A serine at the start of a helix, flanked by an aspartate and a leucine, is the landmark of this binding site. It belongs to the target, a carrier domain-containing protein from Planctomycetia, and the binder facing it is an antibody Fv. All the structures described here, like every gain, loss or tie, are computed estimates rather than measurements.

Target sequence: MIPSPTAPDDLAAAMPAVVDLIRSVSEKARTRIIQPETLLLEELALDSLDMVRVVMLMEDRHGVSIDLDEVADMRTAGDVARSLAREARAAA

Starting design: VH: QVQLVQSGAEVKKPGASVKVSCKASGYTFLMNDINWVRQAPGQGLEWMGEINASDGDTYYDEKFQGRVTMTRDTSISTAYMELSRLRSDDTAVYYCARSFPFTRNGFDYWGQGTTVTVSS VL: DIQMTQSPSFLSASVGDRVTITCRASQSIYDYLAWYQQKPEKAPKRLIYKASTLASGVPSRFSGSGSGTEFTLTISSLQPEDFATYYCQQTYSPPTTFGQGTKLEIK

Backbone model:
Amino acid sequence: MIPSPTAPDDLAAAMPAVVDLIRSVSEKARTRIIQPETLLLEELALDSLDMVRVVMLMEDRHGVSIDLDEVADMRTAGDVARSLAREARAAA
Amino acid sequence: QVQLVQSGAEVKKPGASVKVSCKASGYTFLMNDINWVRQAPGQGLEWMGEINASDGDTYYDEKFQGRVTMTRDTSISTAYMELSRLRSDDTAVYYCARSFPFTRNGFDYWGQGTTVTVSS
Amino acid sequence: DIQMTQSPSFLSASVGDRVTITCRASQSIYDYLAWYQQKPEKAPKRLIYKASTLASGVPSRFSGSGSGTEFTLTISSLQPEDFATYYCQQTYSPPTTFGQGTKLEIK
């Protein structure tokens, strides 16, 4: 049994993790400054499929379970980070 | 707050067409699909088709193929459903409903419905 | 097309009762099933998706189960506001299809 890495459980810890996830999915995002208010579609060009990939990587890397139904309402990188932080707290 | 607000009730004669609008607010219109579902008086729900808000691609139920056209105007976050060559059995409440592509989670938000009455 | 058959079509029950509604698919839809509640002159409201996942804001007395071809919606303790018509929907394969509905009435 391999223990899961400690998942980031607050917004400050979650934001760097989310930035890494987004940059691994989108080449355009690799050179962009990404802040909590940064828009996923309008500024980072992440479409619906890209967002499913972000969630899959988040679950894989951080040992959390994200409800894909939440993705429909995500607009900003901060929305993703808040979801990660919430699920990391629940997993602890 | 997610809302889908539809155009008002319509009374039509057989042979006419009707175009129902569905204005979306409170979410990223281009990230989601719009579905159209109708319900005849006292009857169940009948899916008519869907439109992807981003690229405008459509998929219609075979029953409506050739009579239904679904469109959207991304500048005002509005979807439209037009049904032509109306007949009395097209009398129904027409709903628009949101879904997220790829998840198959059904329809999370619905418009209030638009009553279309077809009578001679 | 995948046919969805609900049973019963009509159900009479009292406040506080445990109620079960079933939905059967004509072929396997895995767990791609949603449940809706519809009150008179109102749009449907999604209760359950993916067979057993409770939608946000839906009371915990609602639950769903099943996979493959047979699914159930359970209301553990019926409340006055639960009297409505209930629909299942297969979300596996287009055209997406609904069951014929189950009208739940006050006994």

Numbering runs sequentially along each chain, not by an antibody scheme. The serine is target Ser48, and in the starting design it touches VH Met31 of CDR-H1 and VH Phe100, Pro101 and Phe102 of CDR-H3. These loops also reach nonpolar target residues, including Leu41, Leu49, Leu68 and Val71. Elsewhere the site is acidic: target Asp73 pairs with VH Arg98, target Asp69 pairs with VL Arg46, and target Asp67 takes a hydrogen bond from VL Tyr49.

## Trial 1: VH position 30

If the binder undergoes VH Leu30→Val, its complex with the target is predicted to form less readily. This CDR-H1 leucine rests against target Leu41, and with valine the model cannot place the binder reliably. The shorter side chain may reach its neighbor less well in this setting. The starting design stays.

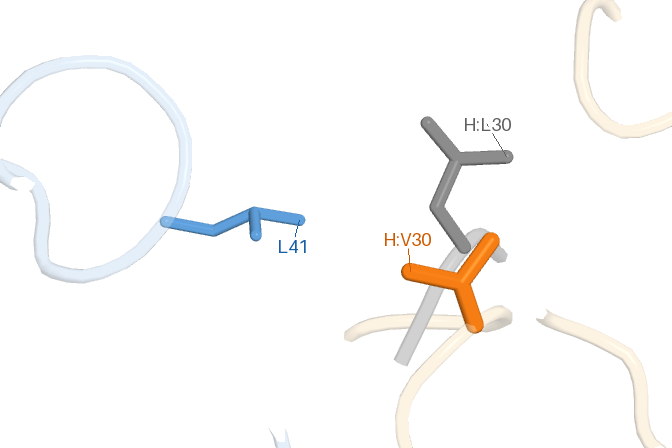
VH Leu30→Val beside target Leu41, with the old side chain gray, the new one orange and the target blue. Each close-up shows one of several predicted models, with close polar atoms joined by dashes; some don't hold up in repeat predictions, and the text doesn't count them.

## Trial 2: VL position 55

Per the model, VL Ala55→Arg probably enhances recognition of the target. Neither side chain makes lasting contact with the target from this CDR-L2 position, so contacts do not explain the gain. Extra positive charge might suit the acidic site from a distance. The swap is carried forward.

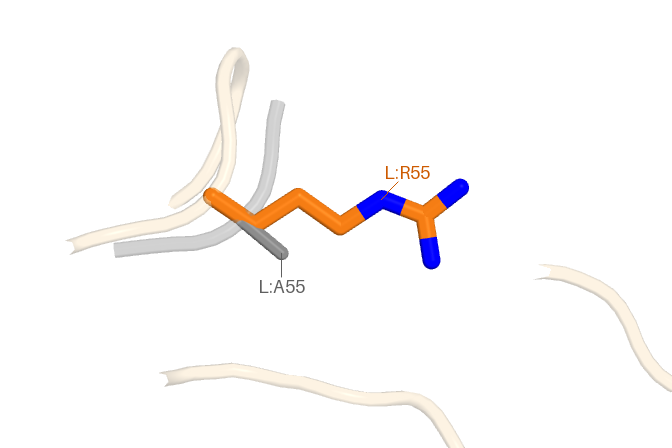
VL Ala55→Arg, with no target residue near enough to be drawn.

## Trial 3: VH positions 31 and 103

In the prediction, VH Met31→His + VH Thr103→Val renders the binder much less sticky toward the target. In the best design so far, the methionine lies against target Asp47, Ser48 and Met51, its backbone hydrogen-bonded to that serine, while the threonine touches target Leu68. The variant has no dependable binding arrangement, and either swap could be responsible. Both are dropped.

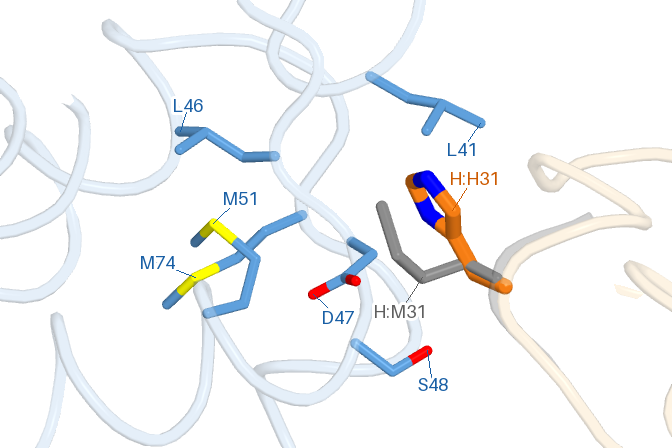
VH Met31→His, overlaid on the earlier pose, among target Leu41, Asp47, Ser48 and Met51.

## Trial 4: VH position 31

With VH Met31→Thr, the modelled association with the target seems to deteriorate sharply. No clear pose remains, and this time one swap accounts for it. Methionine is long and flexible, whereas threonine is short, polar and branched near the backbone, so it probably cannot follow the surface around target Asp47, Ser48 and Met51. Methionine stays.

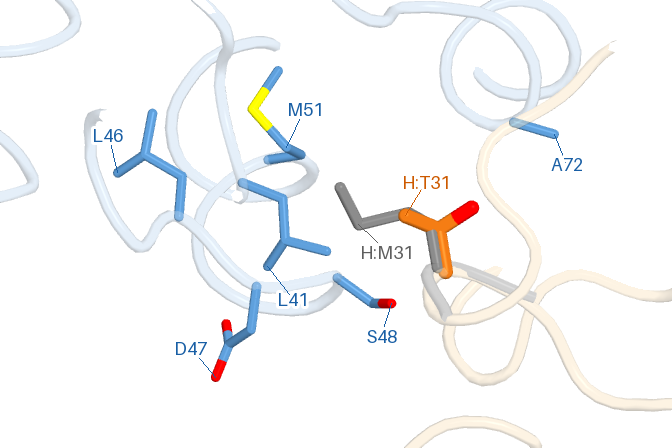
VH Met31→Thr, overlaid on the earlier pose, near target Asp47, Ser48 and Met51.

## Trial 5: VH positions 31 and 101

After VH Met31→Phe + VH Pro101→Leu, the complex is expected to form far less readily. Both original residues touch target Ser48, and the variant cannot be positioned with confidence. A rigid phenyl ring may fit poorly where methionine bends, and losing proline may loosen CDR-H3, but the trial cannot separate these effects. Neither swap is kept.

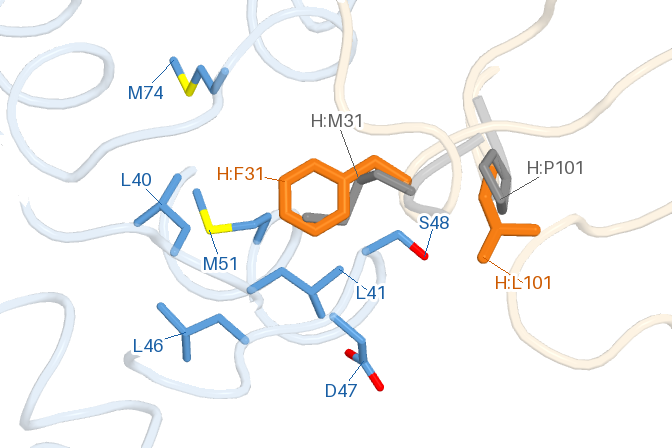
VH Met31→Phe + VH Pro101→Leu, with target Leu41, Asp47, Ser48 and Met51.

## Trial 6: VH positions 28 and 98

Per the model, VH Thr28→Asp + VH Arg98→Val probably impairs recognition severely. The threonine touches target Leu41 and the arginine forms a salt bridge with target Asp73; their replacements yield no trustworthy pose. Removing a positive charge while adding a negative one plausibly works against an acidic site, though each swap's share is unknown. The pair is discarded.

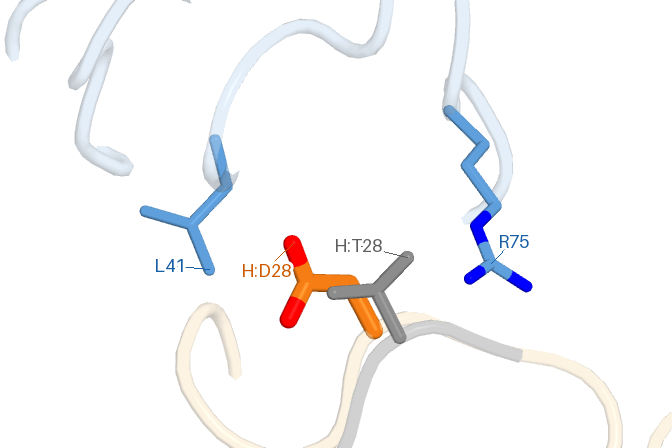
VH Thr28→Asp, overlaid on the earlier pose, with target Leu41 and Arg75.

## Trial 7: VH position 103

VH Thr103→Arg is computed to make the binder far less sticky. Threonine sits against target Leu68, and with arginine the placement of the binder becomes uncertain. A long, charged side chain is probably costly to bury beside a leucine, even with acidic residues nearby. The best design so far is unchanged.

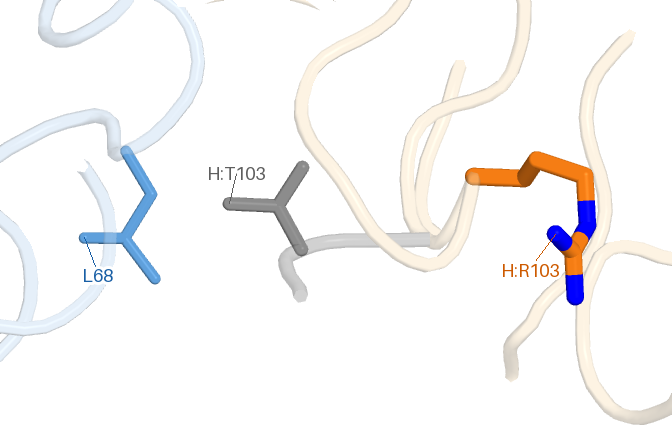
VH Thr103→Arg, overlaid on the earlier pose, beside target Leu68.

## Trial 8: VH positions 31 and 102

With VH Met31→Thr + VH Phe102→Tyr, predicted association falls steeply. The phenylalanine covers target Ser48 and Leu49, but the variant's contacts cannot be read reliably. Since the threonine swap produces a large drop alone in trial 4, this result says little about tyrosine. The pair is set aside.

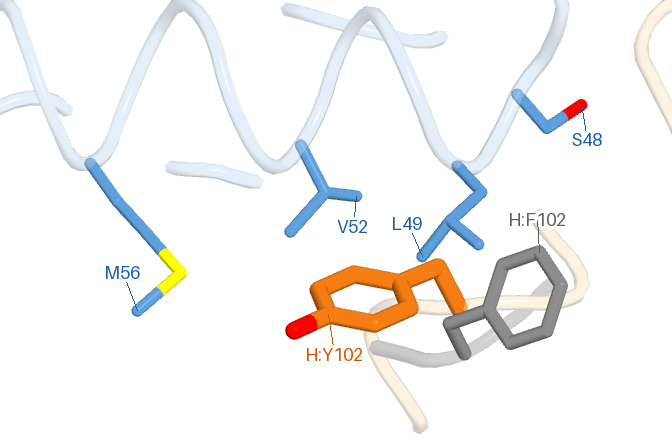
VH Phe102→Tyr, overlaid on the earlier pose, with target Ser48, Leu49, Val52 and Met56.

## Trial 9: VH position 32 and VL position 49

If the binder takes VH Asn32→Ile + VL Tyr49→Lys, the complex is predicted to form far less readily. The asparagine hydrogen-bonds to the backbone of target Ala72. The framework tyrosine bonds to target Asp67 and lies against both it and target Asp69. Isoleucine's side chain cannot hydrogen-bond, and although lysine looks suited to aspartates, the pair gives no convincing pose. The cause remains unresolved, and both swaps are dropped.

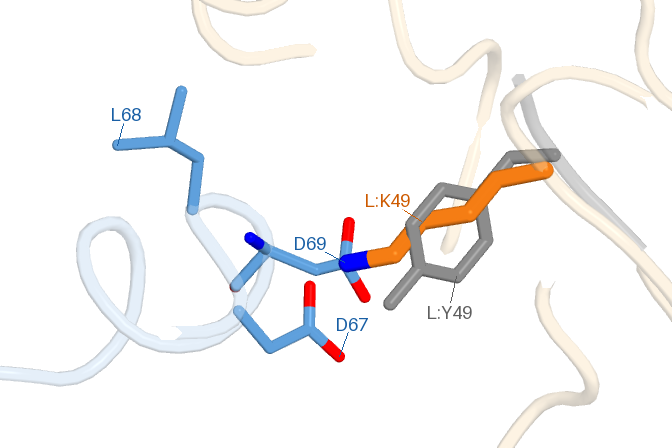
VL Tyr49→Lys, overlaid on the earlier pose, facing target Asp67, Leu68 and Asp69.

## Trial 10: VH positions 102 and 105

According to the model, VH Phe102→Tyr + VH Asn105→Asp probably weakens recognition greatly. Beforehand, the phenylalanine rests on target Ser48 and Leu49, and the asparagine grazes target Leu68 and Asp69; afterward, the pose is unclear. Repulsion between the new aspartate and target Asp69 is a reasonable guess, though that swap is not tested alone. The pair is not adopted.

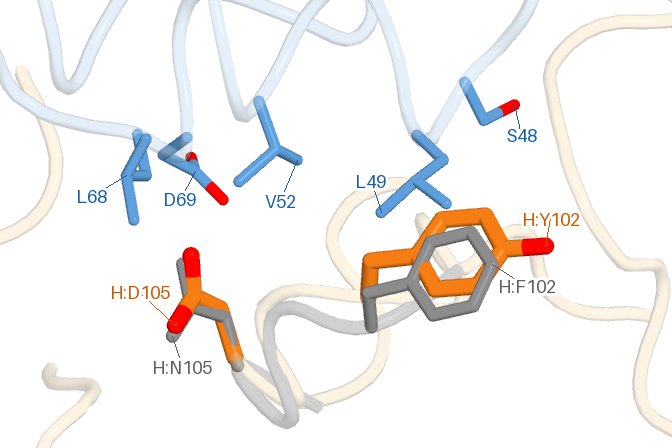
VH Phe102→Tyr + VH Asn105→Asp, overlaid on the earlier pose, with target Ser48, Leu49, Leu68 and Asp69.

## Trial 11: VH position 100

In the calculation, VH Phe100→Val leaves the binder much less sticky. The ring spans target Ser48, Val71 and Ala72, linking two helical stretches of the site. With valine, no reliable arrangement emerges. Both side chains are nonpolar, so the loss probably reflects size and shape. Phenylalanine stays.

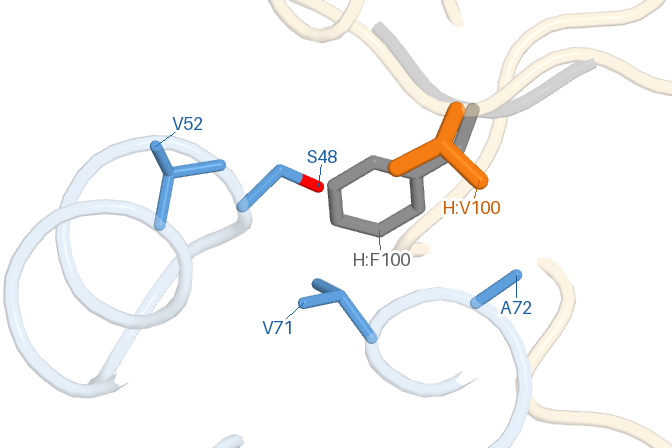
VH Phe100→Val among target Ser48, Val52, Val71 and Ala72.

## Trial 12: VH position 103

With VH Thr103→Leu, the modelled association seems to improve. Threonine touches only target Leu68, whereas leucine also reaches target Val52 and Val71. VL Tyr49 adjusts too, trading its packing against target Asp67 for target Leu68 and gaining hydrogen bonds to the target backbone at Leu68 and Asp69. Read alongside the arginine of trial 7, this suggests a hydrophobic patch that welcomes more bulk provided it is nonpolar. The leucine joins VL Arg55 in the best design so far.

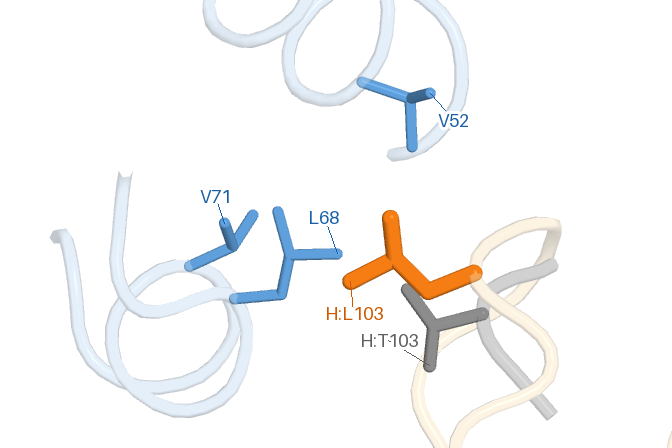
VH Thr103→Leu with target Val52, Leu68 and Val71.

## Trial 13: VL position 49

After VL Tyr49→Leu, the complex is expected to form about as readily as before. Leucine still leans on target Asp69, but gives up contact with target Leu68 and the hydrogen bonds to target Asp67 and the neighboring backbone. Those bonds apparently add little net benefit, perhaps because water can satisfy the same groups. The swap is not carried forward.

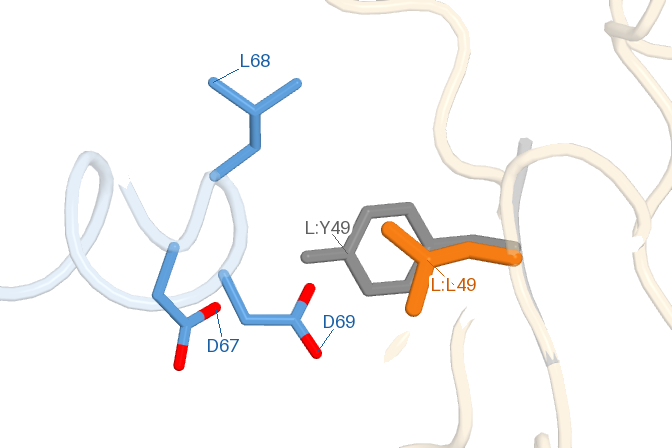
VL Tyr49→Leu beside target Asp67, Leu68 and Asp69.

## Trial 14: VH positions 31 and 102

Per the model, VH Met31→Ile + VH Phe102→Ile probably impairs recognition severely. The original residues together cover target Asp47, Ser48 and Leu49, and the variant has no well-defined pose. Isoleucine preserves nonpolar character but branches near the backbone, so shape likely matters at one or both positions. Neither swap is kept.

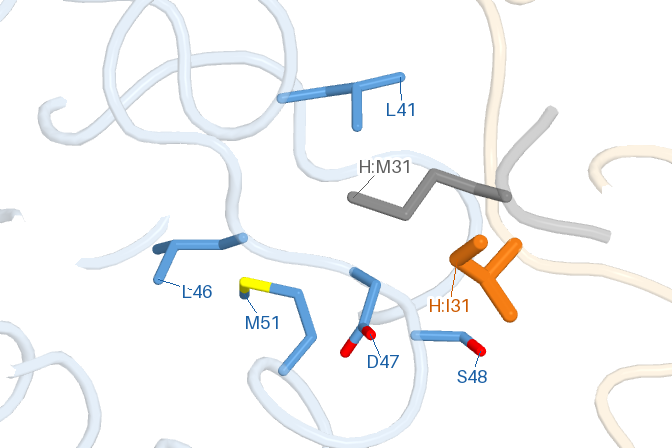
VH Met31→Ile, overlaid on the earlier pose, near target Leu41, Asp47, Ser48 and Met51.

## Trial 15: VH positions 30 and 105

VH Leu30→Val + VH Asn105→Leu is predicted to render the binder stickier. Where asparagine only brushes target Leu68 and Asp69, the new leucine settles against target Leu68, which VL Tyr49 stops touching. At VH position 30, old and new side chains alike merely skim target Leu41.

The new nonpolar contact is the likelier source of the gain, since the valine swap alone is unfavorable in trial 1. However, the surrounding design has changed and no variant isolates the leucine. Both swaps are carried forward.

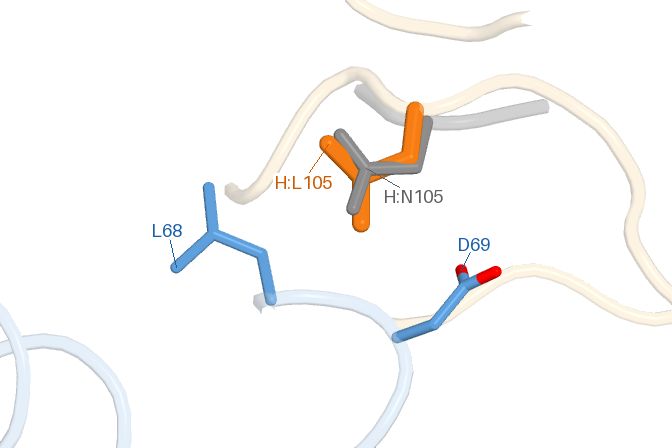
VH Asn105→Leu beside target Leu68 and Asp69.

## Trial 16: VH positions 100 and 102

With VH Phe100→Leu + VH Phe102→Tyr, computed association seems to deteriorate greatly. The new leucine keeps target Val71 and Ala72 but loses target Ser48 and Val52, and VH Leu103 loses its contact with target Val71. Tyrosine retains its predecessor's contacts with target Ser48, Leu49 and Val52. Together with trial 11, this points to the missing ring at VH position 100 as the probable cause. The pair is discarded.

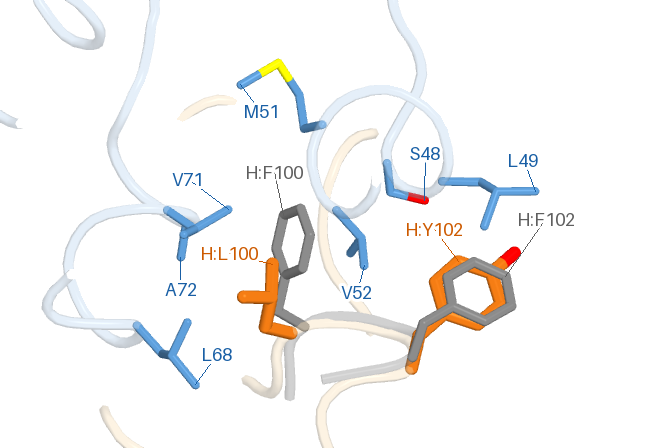
VH Phe100→Leu + VH Phe102→Tyr among target Ser48, Leu49, Val52, Val71 and Ala72.

## Trial 17: VH positions 31 and 102

If the binder undergoes VH Met31→Ile + VH Phe102→Gly, the complex is predicted to form far less readily. By now the methionine touches target Leu41, Asp47 and Ser48, with a backbone hydrogen bond to the serine, and the phenylalanine covers target Ser48, Leu49 and Val52. The variant cannot be placed reliably. Glycine removes the ring and may slacken the loop, while isoleucine may fit poorly. Both swaps are dropped.

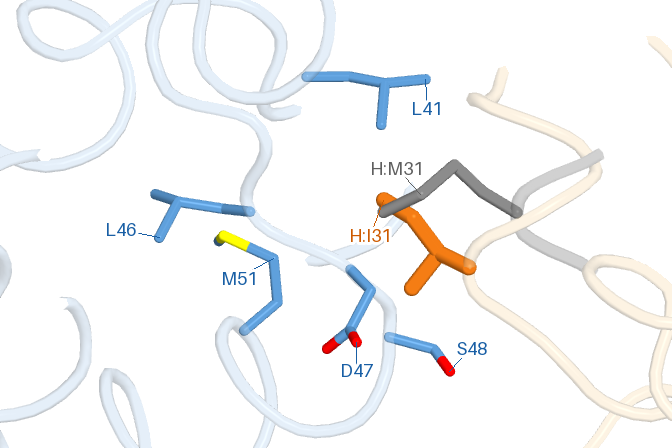
VH Met31→Ile with target Leu41, Leu46, Asp47, Ser48 and Met51.

## Trial 18: VH position 102 and VL position 49

Per the model, VH Phe102→Tyr + VL Tyr49→Thr probably enhances recognition. The new VH tyrosine keeps a ring against target Ser48, Leu49 and Val52. The VL threonine makes no persistent target contact, giving up the hydrogen bond to target Asp67 and both the packing and the backbone bond at target Asp69. These contacts do not explain the gain, and neither swap can be credited alone. Still, the result suggests that the earlier losses involving VH Tyr102 owe more to its partner swaps. Both changes are kept.

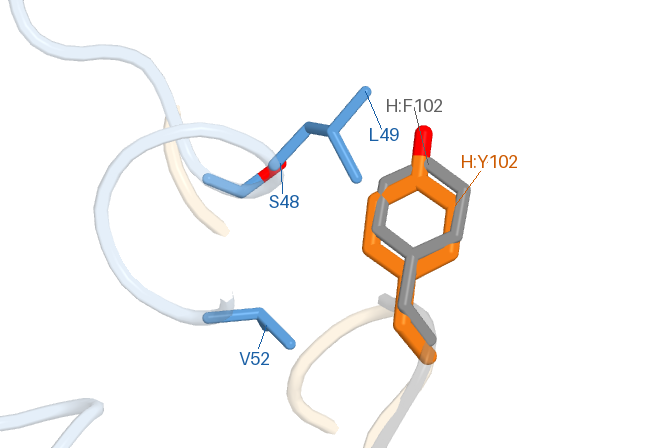
VH Phe102→Tyr beside target Ser48, Leu49 and Val52.

## The final design

The design from trial 18 is the best overall, with predicted binding far better than the start. It carries VH Leu30→Val + VH Phe102→Tyr + VH Thr103→Leu + VH Asn105→Leu + VL Tyr49→Thr + VL Ala55→Arg.

Final sequence: VH: QVQLVQSGAEVKKPGASVKVSCKASGYTFVMNDINWVRQAPGQGLEWMGEINASDGDTYYDEKFQGRVTMTRDTSISTAYMELSRLRSDDTAVYYCARSFPYLRLGFDYWGQGTTVTVSS VL: DIQMTQSPSFLSASVGDRVTITCRASQSIYDYLAWYQQKPEKAPKRLITKASTLRSGVPSRFSGSGSGTEFTLTISSLQPEDFATYYCQQTYSPPTTFGQGTKLEIK

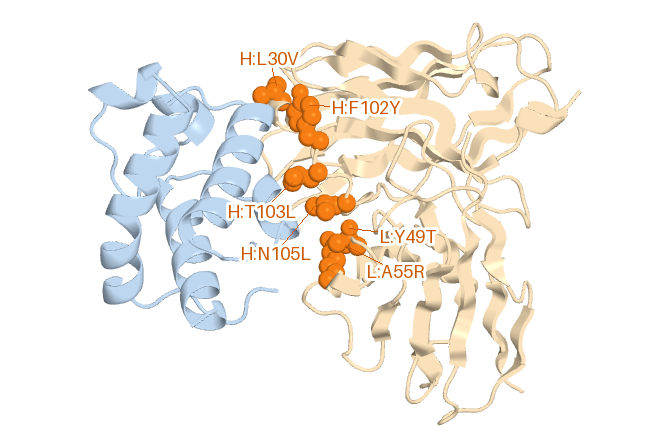
The whole final complex, with the target pale blue, the binder pale orange and side chains that differ from the start as orange spheres.

## What this target wants

The predictions favor a binder that surrounds target Ser48 with closely fitting side chains: a flexible methionine at VH 31, phenylalanine at VH 100 and an aromatic ring at VH 102, with VH Pro101 between the rings. They also favor leucine at VH 103, against target Val52 and Val71, and probably at VH 105, against target Leu68. The evidence is most direct for VH 31, 100 and 103, each tested by single swaps.

Around this core, the favored designs keep VH Arg98 paired with target Asp73 and VL Arg46 with target Asp69, although neither salt bridge is tested alone. Arginine is also preferred to alanine at VL 55 without any steady contact, while the hydrogen bonds of VL Tyr49 appear dispensable.

The predictions argue against replacing VH Met31, shrinking the ring at VH 100 or putting arginine into the nonpolar patch at VH 103. Less certainly, because the swaps come in pairs, they also disfavor losing the ring at VH 102 and adding negative charge near this already acidic site.